User: What draws my eye on this target, a RelE/ParE family toxin from a bacterial type II toxin-antitoxin system, is a tryptophan in a strand, beside helices that carry both greasy and charged side chains. The binder is a nanobody.

Target sequence: MKNTCKVIWSFEAVDNLDAIINWLEKNWSEKEIKKFLLKLKNQIKIIQNQPLSFPKSQFIAARKSVLSKHLTIYYNYKEESIYILSIFDSRQALQKLIK

Starting binder sequence: QVQLQESGGGSVQPGGSLTLSCAASGYTDSILASGWFRQAPGKENEGVAAIKTSDGSTTYADSVKGRFTISRDNAKDTVYLRMNSLKPEDTAIYYCASSEIPSSSKGGMDYWGQGTQVTVSS

In silico complex, binder last:
């Protein structure tokens, strides 16, 4: 019953996480990095426990779960698994569009 | 819940080699990254090497690149650290750690072993 939902990360989501951590390591203390990673793990636990409780995106076939002011987890739930599709950074996406 | 057990530590002369093993037991399907960390006397715990389960990608501290190799046995829940060309500054307690997220960061590690001593001296 509990812990039956697997969490599977896409290559894009792994790359997104790596980029966020690299940025944090350059700009923030070890304390802030640990706080972010704890917040991320806690949000994933919430998704695992109630995978259908977060709203669907209007623009892509995914559900979204807000992690922080600028970060949103996009995921799907299928076949009793959570697929982490991306960790979207609204500031970096806007910068890419403006270029 | 995951338990980690290190082995393979010991004493060696400069220039020597050792291979550390980290055996995982329990709910190991949740592990998405594994790594080795070390702590020398009077120093902070530092990352040495990490490997992600998803694609086998590896990262290394600059101080060990070209000398240390991390690998994972896909048929076993075991991670290895092959250490070549050992130097006195490699002397430390080495800890295996693993994470339920695909991150090599120390702050992201969920499970830690008890540590194994590596000593490099004449």
């Amino acid at each position: 019953m509990k812990n039956t939902c697997k969490v599977i990360w896409s290559f894009e989501a792994v790359d997104n996480l790596d980029a966020i951590i690299n940025w944090l390591e350059k700009n923030w203390s070890e304390k802030e990095i640990k706080k972010f990673l704890l917040k991320l793990k806690n949000q994933i636990k919430i998704i695992q426990n109630q995978p259908l409780s977060f709203p669907k995106s209007q623009f892509i076939a995914a559900r979204k779960s807000v992690l922080s002011k600028h970060l949103t987890i996009y995921y799907n739930y299928k076949e009793e698994s959570i697929y982490i599709l991306s960790i979207f950074d609204s500031r970096q996406a806007l910068q890419k569009l403006i270029k | 819940q995951v338990q980690l057990q290190e082995s393979g530590g010991g004493s060696v002369q400069p220039g020597g080699s050792l291979t550390l093993s980290c055996a995982a037991s329990g709910y190991t399907d949740s592990i998405l990254a594994s790594g080795w960390f070390r702590q020398a006397p009077g120093k902070e715990n530092e990352g040495v090497a990490a490997i992600k389960t998803s694609d086998g990608s590896t990262t290394y501290a600059d101080s060990v690149k070209g000398r240390f190799t991390i690998s994972r046995d896909n048929a076993k829940d075991t991670v290895y650290l092959r250490m070549n060309s050992l130097k006195p500054e490699d002397t430390a307690i080495y800890y295996c750690a693993s994470s339920e997220i695909p991150s090599s960061s120390k702050g992201g590690m969920d499970y830690w072993g008890q540590g194994t001593q590596v000593t490099v001296s004449s």

Advisor: That tryptophan is the target's Trp9. The starting nanobody is modelled with Leu32 (first binding loop), Ile101 and Pro102 (third loop) against it. Around them, Lys52 in the second loop pairs with the target's Asp18, Lys106 with Glu30, and Asp110 with Lys41. Numbering runs straight along each chain, not by an antibody scheme. Structures and binding effects here are all model predictions, not laboratory findings.

User: Is it true, as my colleague thinks, that the variant with valine in place of Ile101 and phenylalanine in place of Pro102 binds more poorly than the baseline, here the starting design?

Advisor: Yes, your colleague is right: predicted binding is far weaker, and the baseline stays. Ile101 rests on the target's Trp9, Leu37 and Lys41, and Pro102 on Trp9, Val14 and Leu17. With both mutations the model settles on no reliable placement, so there are no new contacts to read. Perhaps proline's compact, rigid ring suits this spot, but the pair can't be separated.

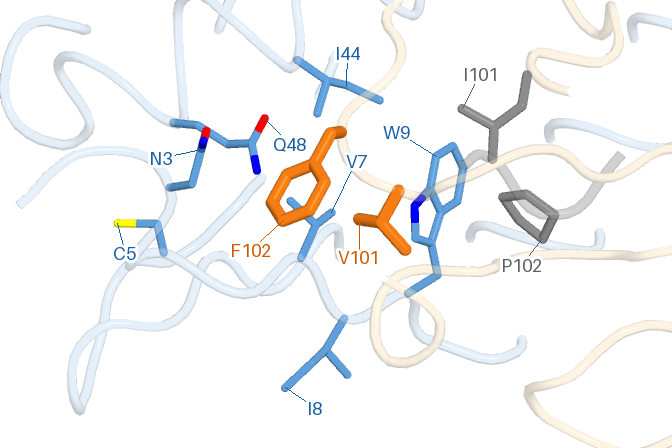
Close-up of valine in place of Ile101 and phenylalanine in place of Pro102, laid onto the earlier design's pose, with old side chains gray, new ones orange and target residues, including Val7, Ile8 and Trp9, blue. Here and below, any dashes link polar atoms that lie close in one sampled model; the description keeps to bonds found in a majority of the models.

User: Is the variant with glutamine in place of Ser54 and serine in place of Gly108 expected to keep, gain or lose binding?

Advisor: It is predicted to gain binding, and both mutations carry forward. Ser54, in the second loop, only grazes the target's Phe11 and Val14. Gln54 lies against Trp9 and its side chain hydrogen-bonds to that residue's backbone. In the third loop, position 108 keeps its own backbone hydrogen bond to Lys41, while the new serine also touches Leu37. Glutamine's longer polar side chain may explain part of the gain, though the two mutations came together.

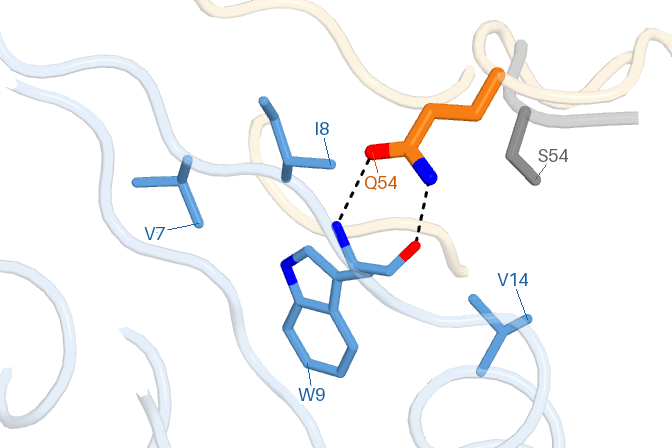
Close-up of glutamine in place of Ser54, with the target's Val7, Ile8, Trp9 and Val14.

User: Does putting arginine in place of Lys52 and leucine in place of Gly107 make this a weaker binder than the new baseline?

Advisor: Not weaker; stronger, by prediction, so both mutations join the baseline. Arg52 does what Lys52 did, resting on the target's Val14 and forming a salt bridge with Asp18. The visible change is in the third loop: Gly107 has only slight contact with Leu37 and Lys41, whereas Leu107 covers Glu30, Ile33 and Lys34. Ser108 loses its touch on Leu37. The added greasy surface is a plausible reason for the gain, but arginine's share is unknown.

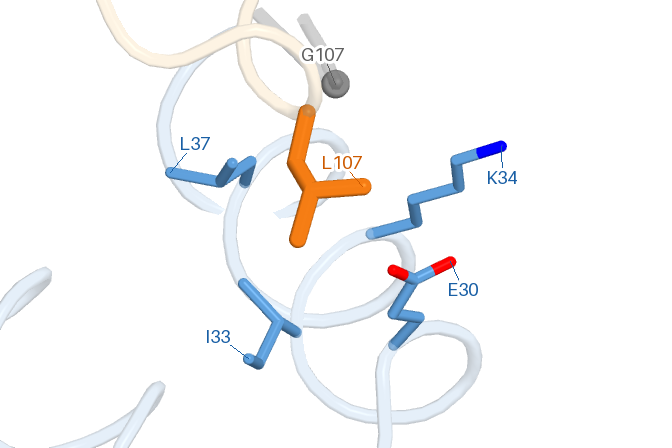
Close-up of leucine in place of Gly107, with the target's Glu30, Ile33, Lys34 and Leu37.

User: Should methionine in place of Pro102, together with leucine in place of Ser108, be avoided?

Advisor: Yes, predicted binding drops steeply, and the baseline is unchanged. Pro102 sits on the target's Trp9, Val14 and Leu17, and Ser108 holds Lys41 through its backbone. The variant gets no trustworthy placement. Methionine is greasy too, so greasiness alone may not be enough at 102, although leucine at 108 could share the blame.

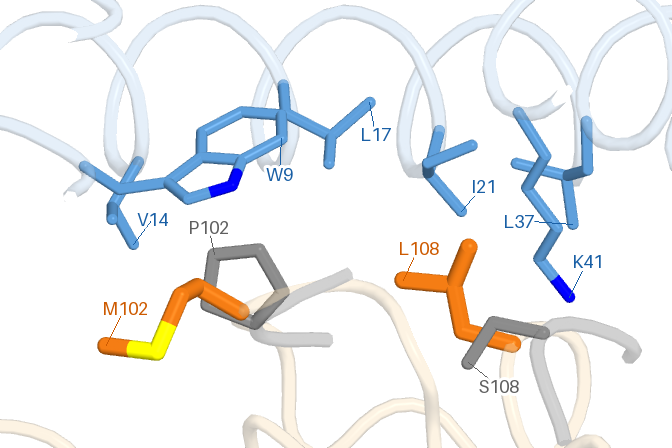
Close-up of methionine in place of Pro102 and leucine in place of Ser108, with target residues including Trp9, Val14, Leu17 and Lys41.

User: My colleague thinks the variant with glutamate in place of Asp55 and leucine in place of Pro102 binds more poorly than the baseline. Is that true?

Advisor: It is, according to the predictions, and by a wide margin; the baseline stays. Glu55, in the second loop, still rests on the target's Phe11, as Asp55 does. Leu102 keeps Trp9 and Val14 but loses Leu17, and neighboring Ile101 loses Leu17 as well. That thinner contact may contribute, but it looks small beside so large a drop.

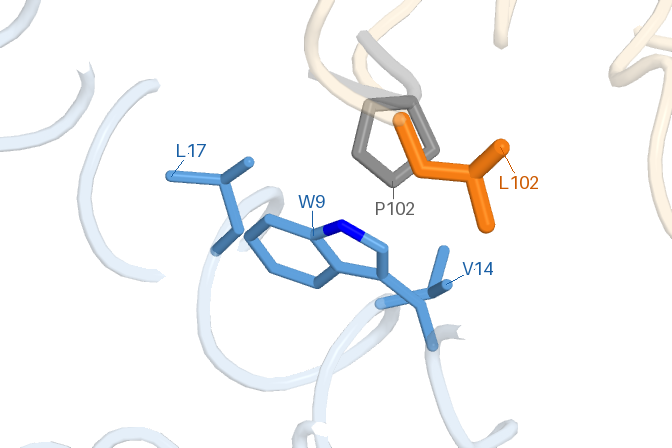
Close-up of leucine in place of Pro102, with the target's Trp9, Val14 and Leu17.

User: Would proline in place of Leu32 and asparagine in place of Gln54 keep, gain or lose binding?

Advisor: The expected result is a loss, so neither mutation is kept. Leu32 has only light contact with the target's Val7 and Trp9 in this baseline, and Pro32 has none that lasts. Gln54 rests on Ile8 and Trp9 and hydrogen-bonds to Trp9's backbone; Asn54 merely brushes Trp9, Phe11 and Val14. Asparagine is shorter, which may be why the bond goes. A new contact from the binder's Asp29 to the target's Lys6 doesn't make up for it.

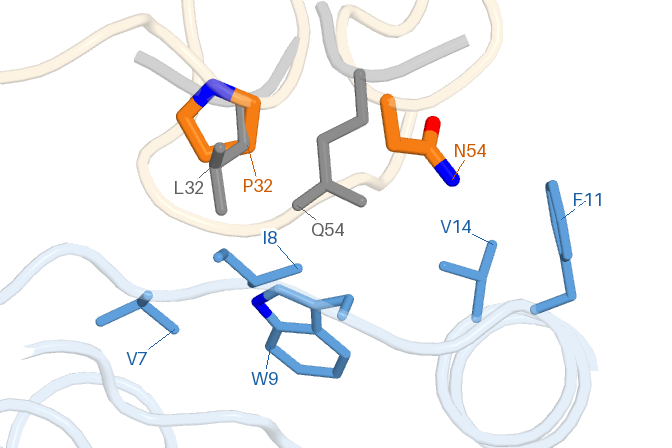
Close-up of asparagine in place of Gln54 and proline in place of Leu32, with target residues including Val7, Ile8 and Trp9.

User: Does leucine in place of Asp55, with tyrosine in place of Ser99, make the binder weaker?

Advisor: Yes, a far weaker binder by prediction, and the baseline holds. Asp55 lies against the target's Phe11, while Ser99, in the third loop, just reaches Lys41. The model finds no dependable placement for the variant, so the contacts can't say which mutation does the harm.

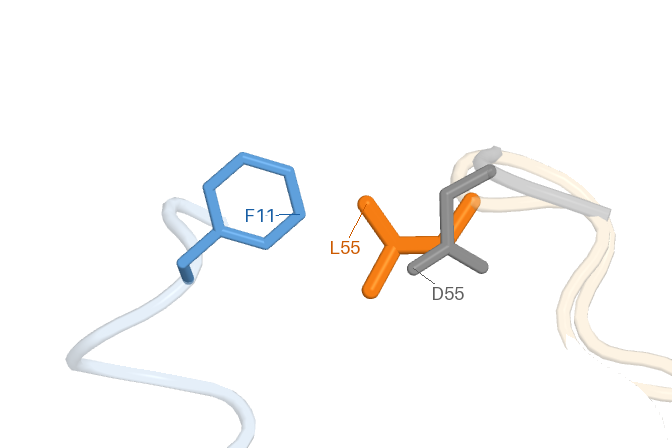
Close-up of leucine in place of Asp55, laid onto the earlier design's pose, with the target's Phe11.

User: Should valine in place of Leu32 and glutamine in place of Glu100 be avoided?

Advisor: Yes, as a pair: predicted binding falls, and the baseline stays. Val32 loses Leu32's light contact with the target's Val7 and Trp9. In the third loop, Gln100 skims Lys45 just as Glu100 does, but without the negative charge that could favor a lysine. Either change might matter.

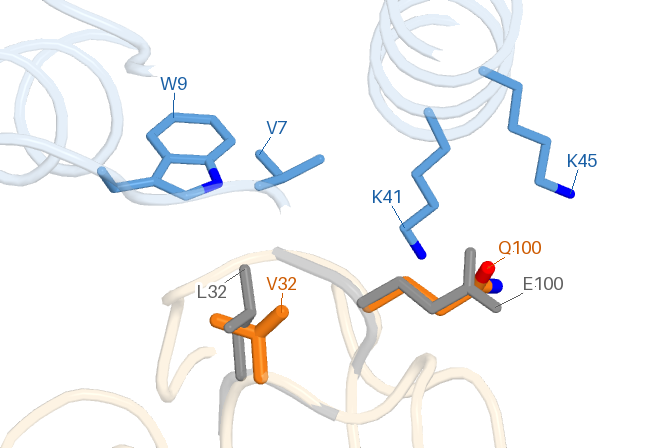
Close-up of glutamine in place of Glu100 and valine in place of Leu32, with the target's Val7, Trp9, Lys41 and Lys45.

User: Is my colleague right that lysine in place of Arg52 and valine in place of Leu107 bind more poorly than the baseline?

Advisor: No, predicted binding is comparable; the baseline is kept. Lys52 retains both the contact with the target's Val14 and the salt bridge with Asp18. Val107 gives up Glu30 but touches Ile33, Lys34 and Leu37. The likely reason is that charge at 52 and greasiness at 107 are both preserved.

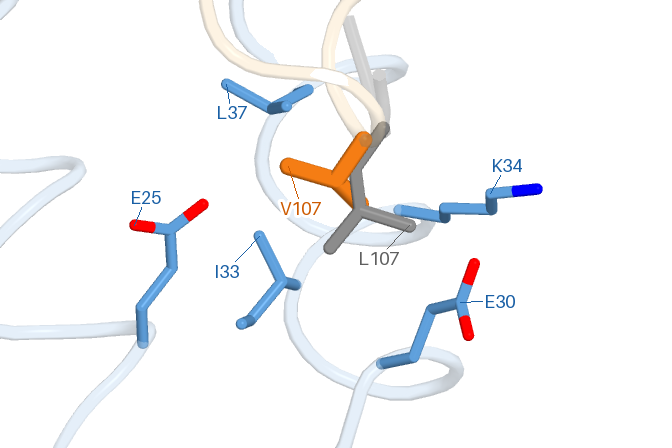
Close-up of valine in place of Leu107, with target residues including Glu30, Ile33, Lys34 and Leu37.

User: And tyrosine in place of Arg52 with alanine in place of Pro102: is binding kept, gained or lost?

Advisor: Lost, and heavily, in the predictions, so the baseline remains. Arg52 pairs with the target's Asp18, and Pro102 covers Trp9, Val14 and Leu17. No reliable placement emerges for the variant. Tyrosine lacks the positive charge to answer Asp18, and alanine is smaller than proline; the two effects can't be told apart.

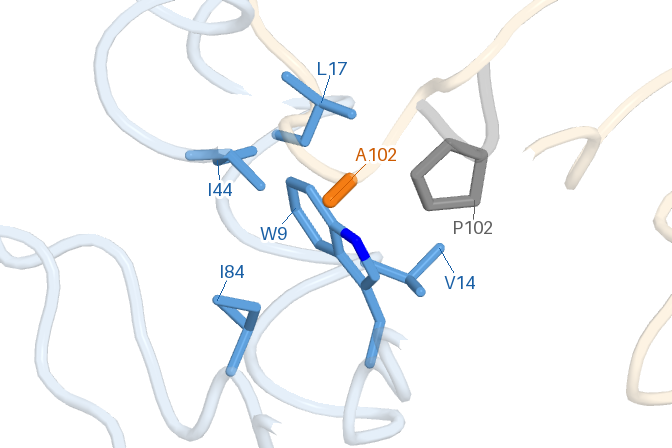
Close-up of alanine in place of Pro102, laid onto the earlier design's pose, with target residues including Trp9, Val14 and Leu17.

User: Do threonine in place of Ser105 and valine in place of Leu107 make for a weaker binder?

Advisor: Not weaker, just equivalent by prediction, and the baseline is retained. Thr105, in the third loop, grazes the target's Ile21 and Glu25 as Ser105 does, and now Leu37. Val107 rests on Glu30 and Leu37, giving up Ile33 and Lys34. Both swaps are mild, which probably explains the small effect.

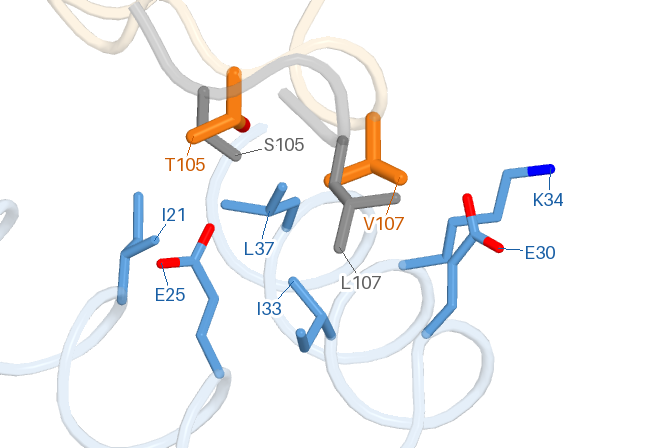
Close-up of valine in place of Leu107 and threonine in place of Ser105, with target residues including Ile21, Glu25, Glu30 and Leu37.

User: Should one avoid valine in place of Asp55 combined with valine in place of Ser105?

Advisor: Yes, predicted binding is far weaker, and the baseline stands. Val55 still touches the target's Phe11, but Val105 loses Ser105's light contact with Ile21 and Glu25. Elsewhere, Ile101 leaves Trp9 and Leu17 for Leu37, and Leu107 leaves Glu30. New hydrogen bonds, from Gln54 to Val7's backbone and from Lys106 to Asn22, don't compensate. Losing contact with Trp9 may hurt, but the contacts don't single out a culprit.

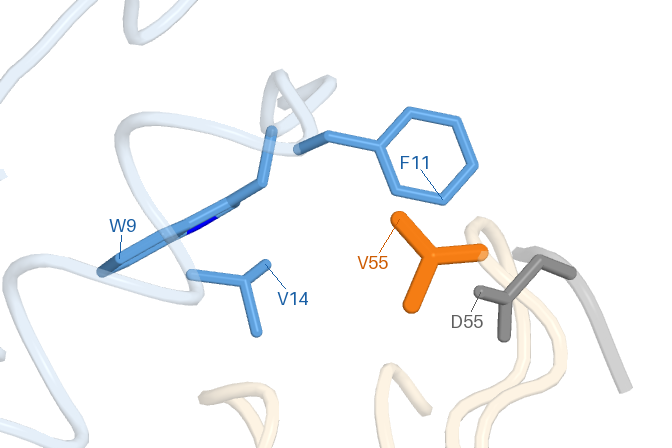
Close-up of valine in place of Asp55, with the target's Trp9, Phe11 and Val14.

User: Does the variant with glycine in place of Gln54 and valine in place of Leu107 bind more poorly than the baseline, as my colleague believes?

Advisor: Yes, it is predicted to be weaker, so the baseline stays. Gly54 has no side chain to replace Gln54's contacts with the target's Ile8 and Trp9 or its hydrogen bond. Val107 still covers Glu30, Ile33 and Leu37. Since valine at 107 cost little in two other pairings, the predicted loss more likely comes from position 54.

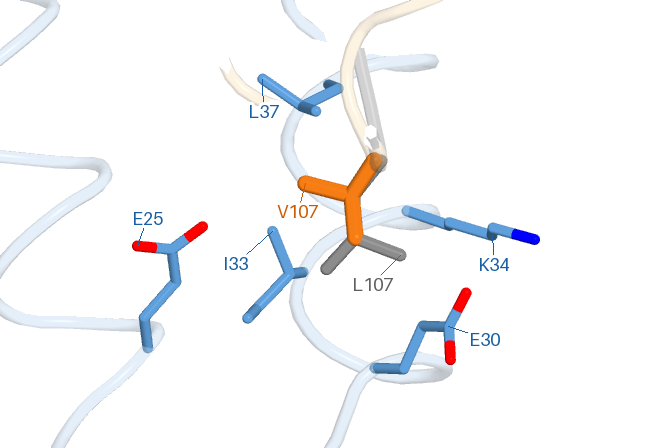
Close-up of valine in place of Leu107, with target residues including Glu30, Ile33 and Leu37.

User: What is expected of threonine in place of Pro102 and glycine in place of Leu107: binding kept, gained or lost?

Advisor: A large loss is predicted, and neither mutation is adopted. Pro102's contacts with the target's Trp9, Val14 and Leu17 and Leu107's with Glu30, Ile33 and Lys34 are both put at risk, and the model reaches no firm placement. Glycine removes the greasy side chain at 107, but threonine at 102 may matter as much or more.

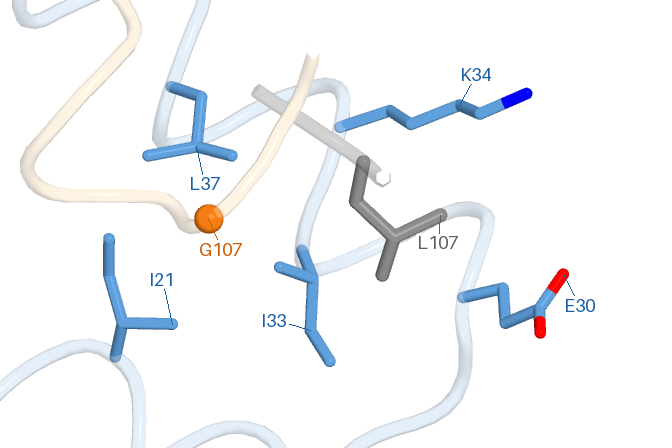
Close-up of glycine in place of Leu107, laid onto the earlier design's pose, with target residues including Glu30, Ile33 and Lys34.

User: Would lysine in place of Pro102 and isoleucine in place of Leu107 weaken the binder?

Advisor: Yes, severely, by prediction; the baseline is unchanged. Once more there is no placement to trust. Isoleucine resembles leucine, so the likelier problem is a charged lysine where Pro102 meets the target's greasy Trp9, Val14 and Leu17, though no variant tests it alone.

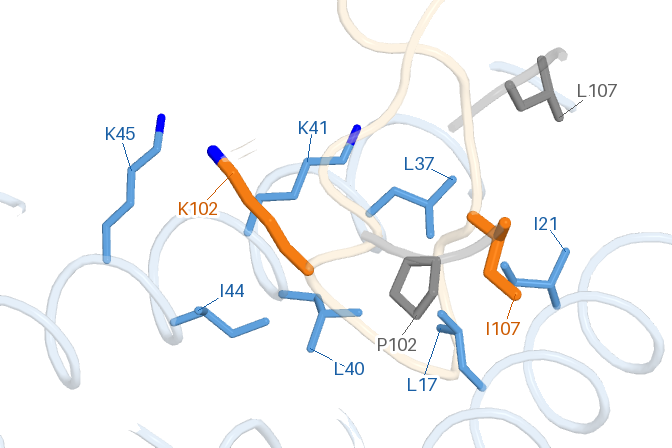
Close-up of isoleucine in place of Leu107 and lysine in place of Pro102, laid onto the earlier design's pose, with target residues including Leu17, Leu37 and Lys41.

User: Should arginine in place of Gln54 and tyrosine in place of Ser105 be avoided?

Advisor: Yes, predicted binding drops, and the baseline is kept. Arg54 still hydrogen-bonds to the backbone of the target's Trp9 but no longer rests on Ile8 or Trp9. Tyr105 gains broad contact with Ile21, Glu25, Ile33 and Leu37, and Ser108 touches Leu37 again. More contact in the third loop evidently isn't enough; the lost fit at 54 may be why.

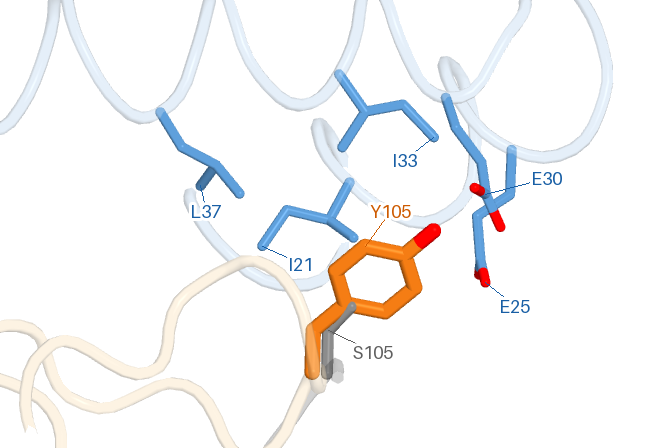
Close-up of tyrosine in place of Ser105, with target residues including Ile21, Glu25, Ile33 and Leu37.

User: Which design comes out best, and what does this target want from a binder?

Advisor: The best is the baseline carrying Arg52, Gln54, Leu107 and Ser108, predicted to be far stronger than the start.

Final binder sequence: QVQLQESGGGSVQPGGSLTLSCAASGYTDSILASGWFRQAPGKENEGVAAIRTQDGSTTYADSVKGRFTISRDNAKDTVYLRMNSLKPEDTAIYYCASSEIPSSSKLSMDYWGQGTQVTVSS

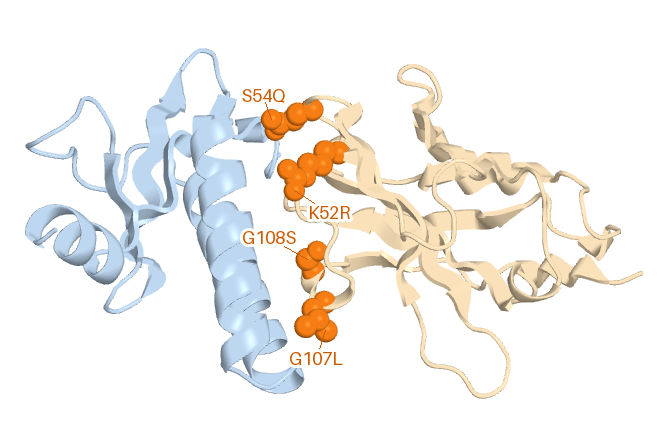
The whole final complex, target pale blue and binder pale orange, with the side chains that differ from the start as orange spheres.

Advisor: The predictions favor keeping Pro102 on the target's Trp9, Val14 and Leu17: every replacement, whether greasy, small, polar or charged, came with a large predicted loss, though always beside another mutation. They favor a positive charge at 52 facing Asp18, with lysine and arginine both serviceable. At 54 they favor glutamine, which combines contact with Trp9 and a hydrogen bond to its backbone; asparagine, glycine and arginine all appeared in variants predicted to be weaker. A greasy side chain suits 107, where leucine and valine look interchangeable. At 108, serine keeps the backbone bond to Lys41, and Asp110 supplies a salt bridge to the same lysine.

Asp55 is best left alone, since all its replacements came with large predicted losses, even when contact with Phe11 survived. Leu32 also merits caution, as both its replacements appeared in variants with lower predicted binding. None of those predicted losses is pinned to a single mutation, and whether any of these designs really binds remains unknown.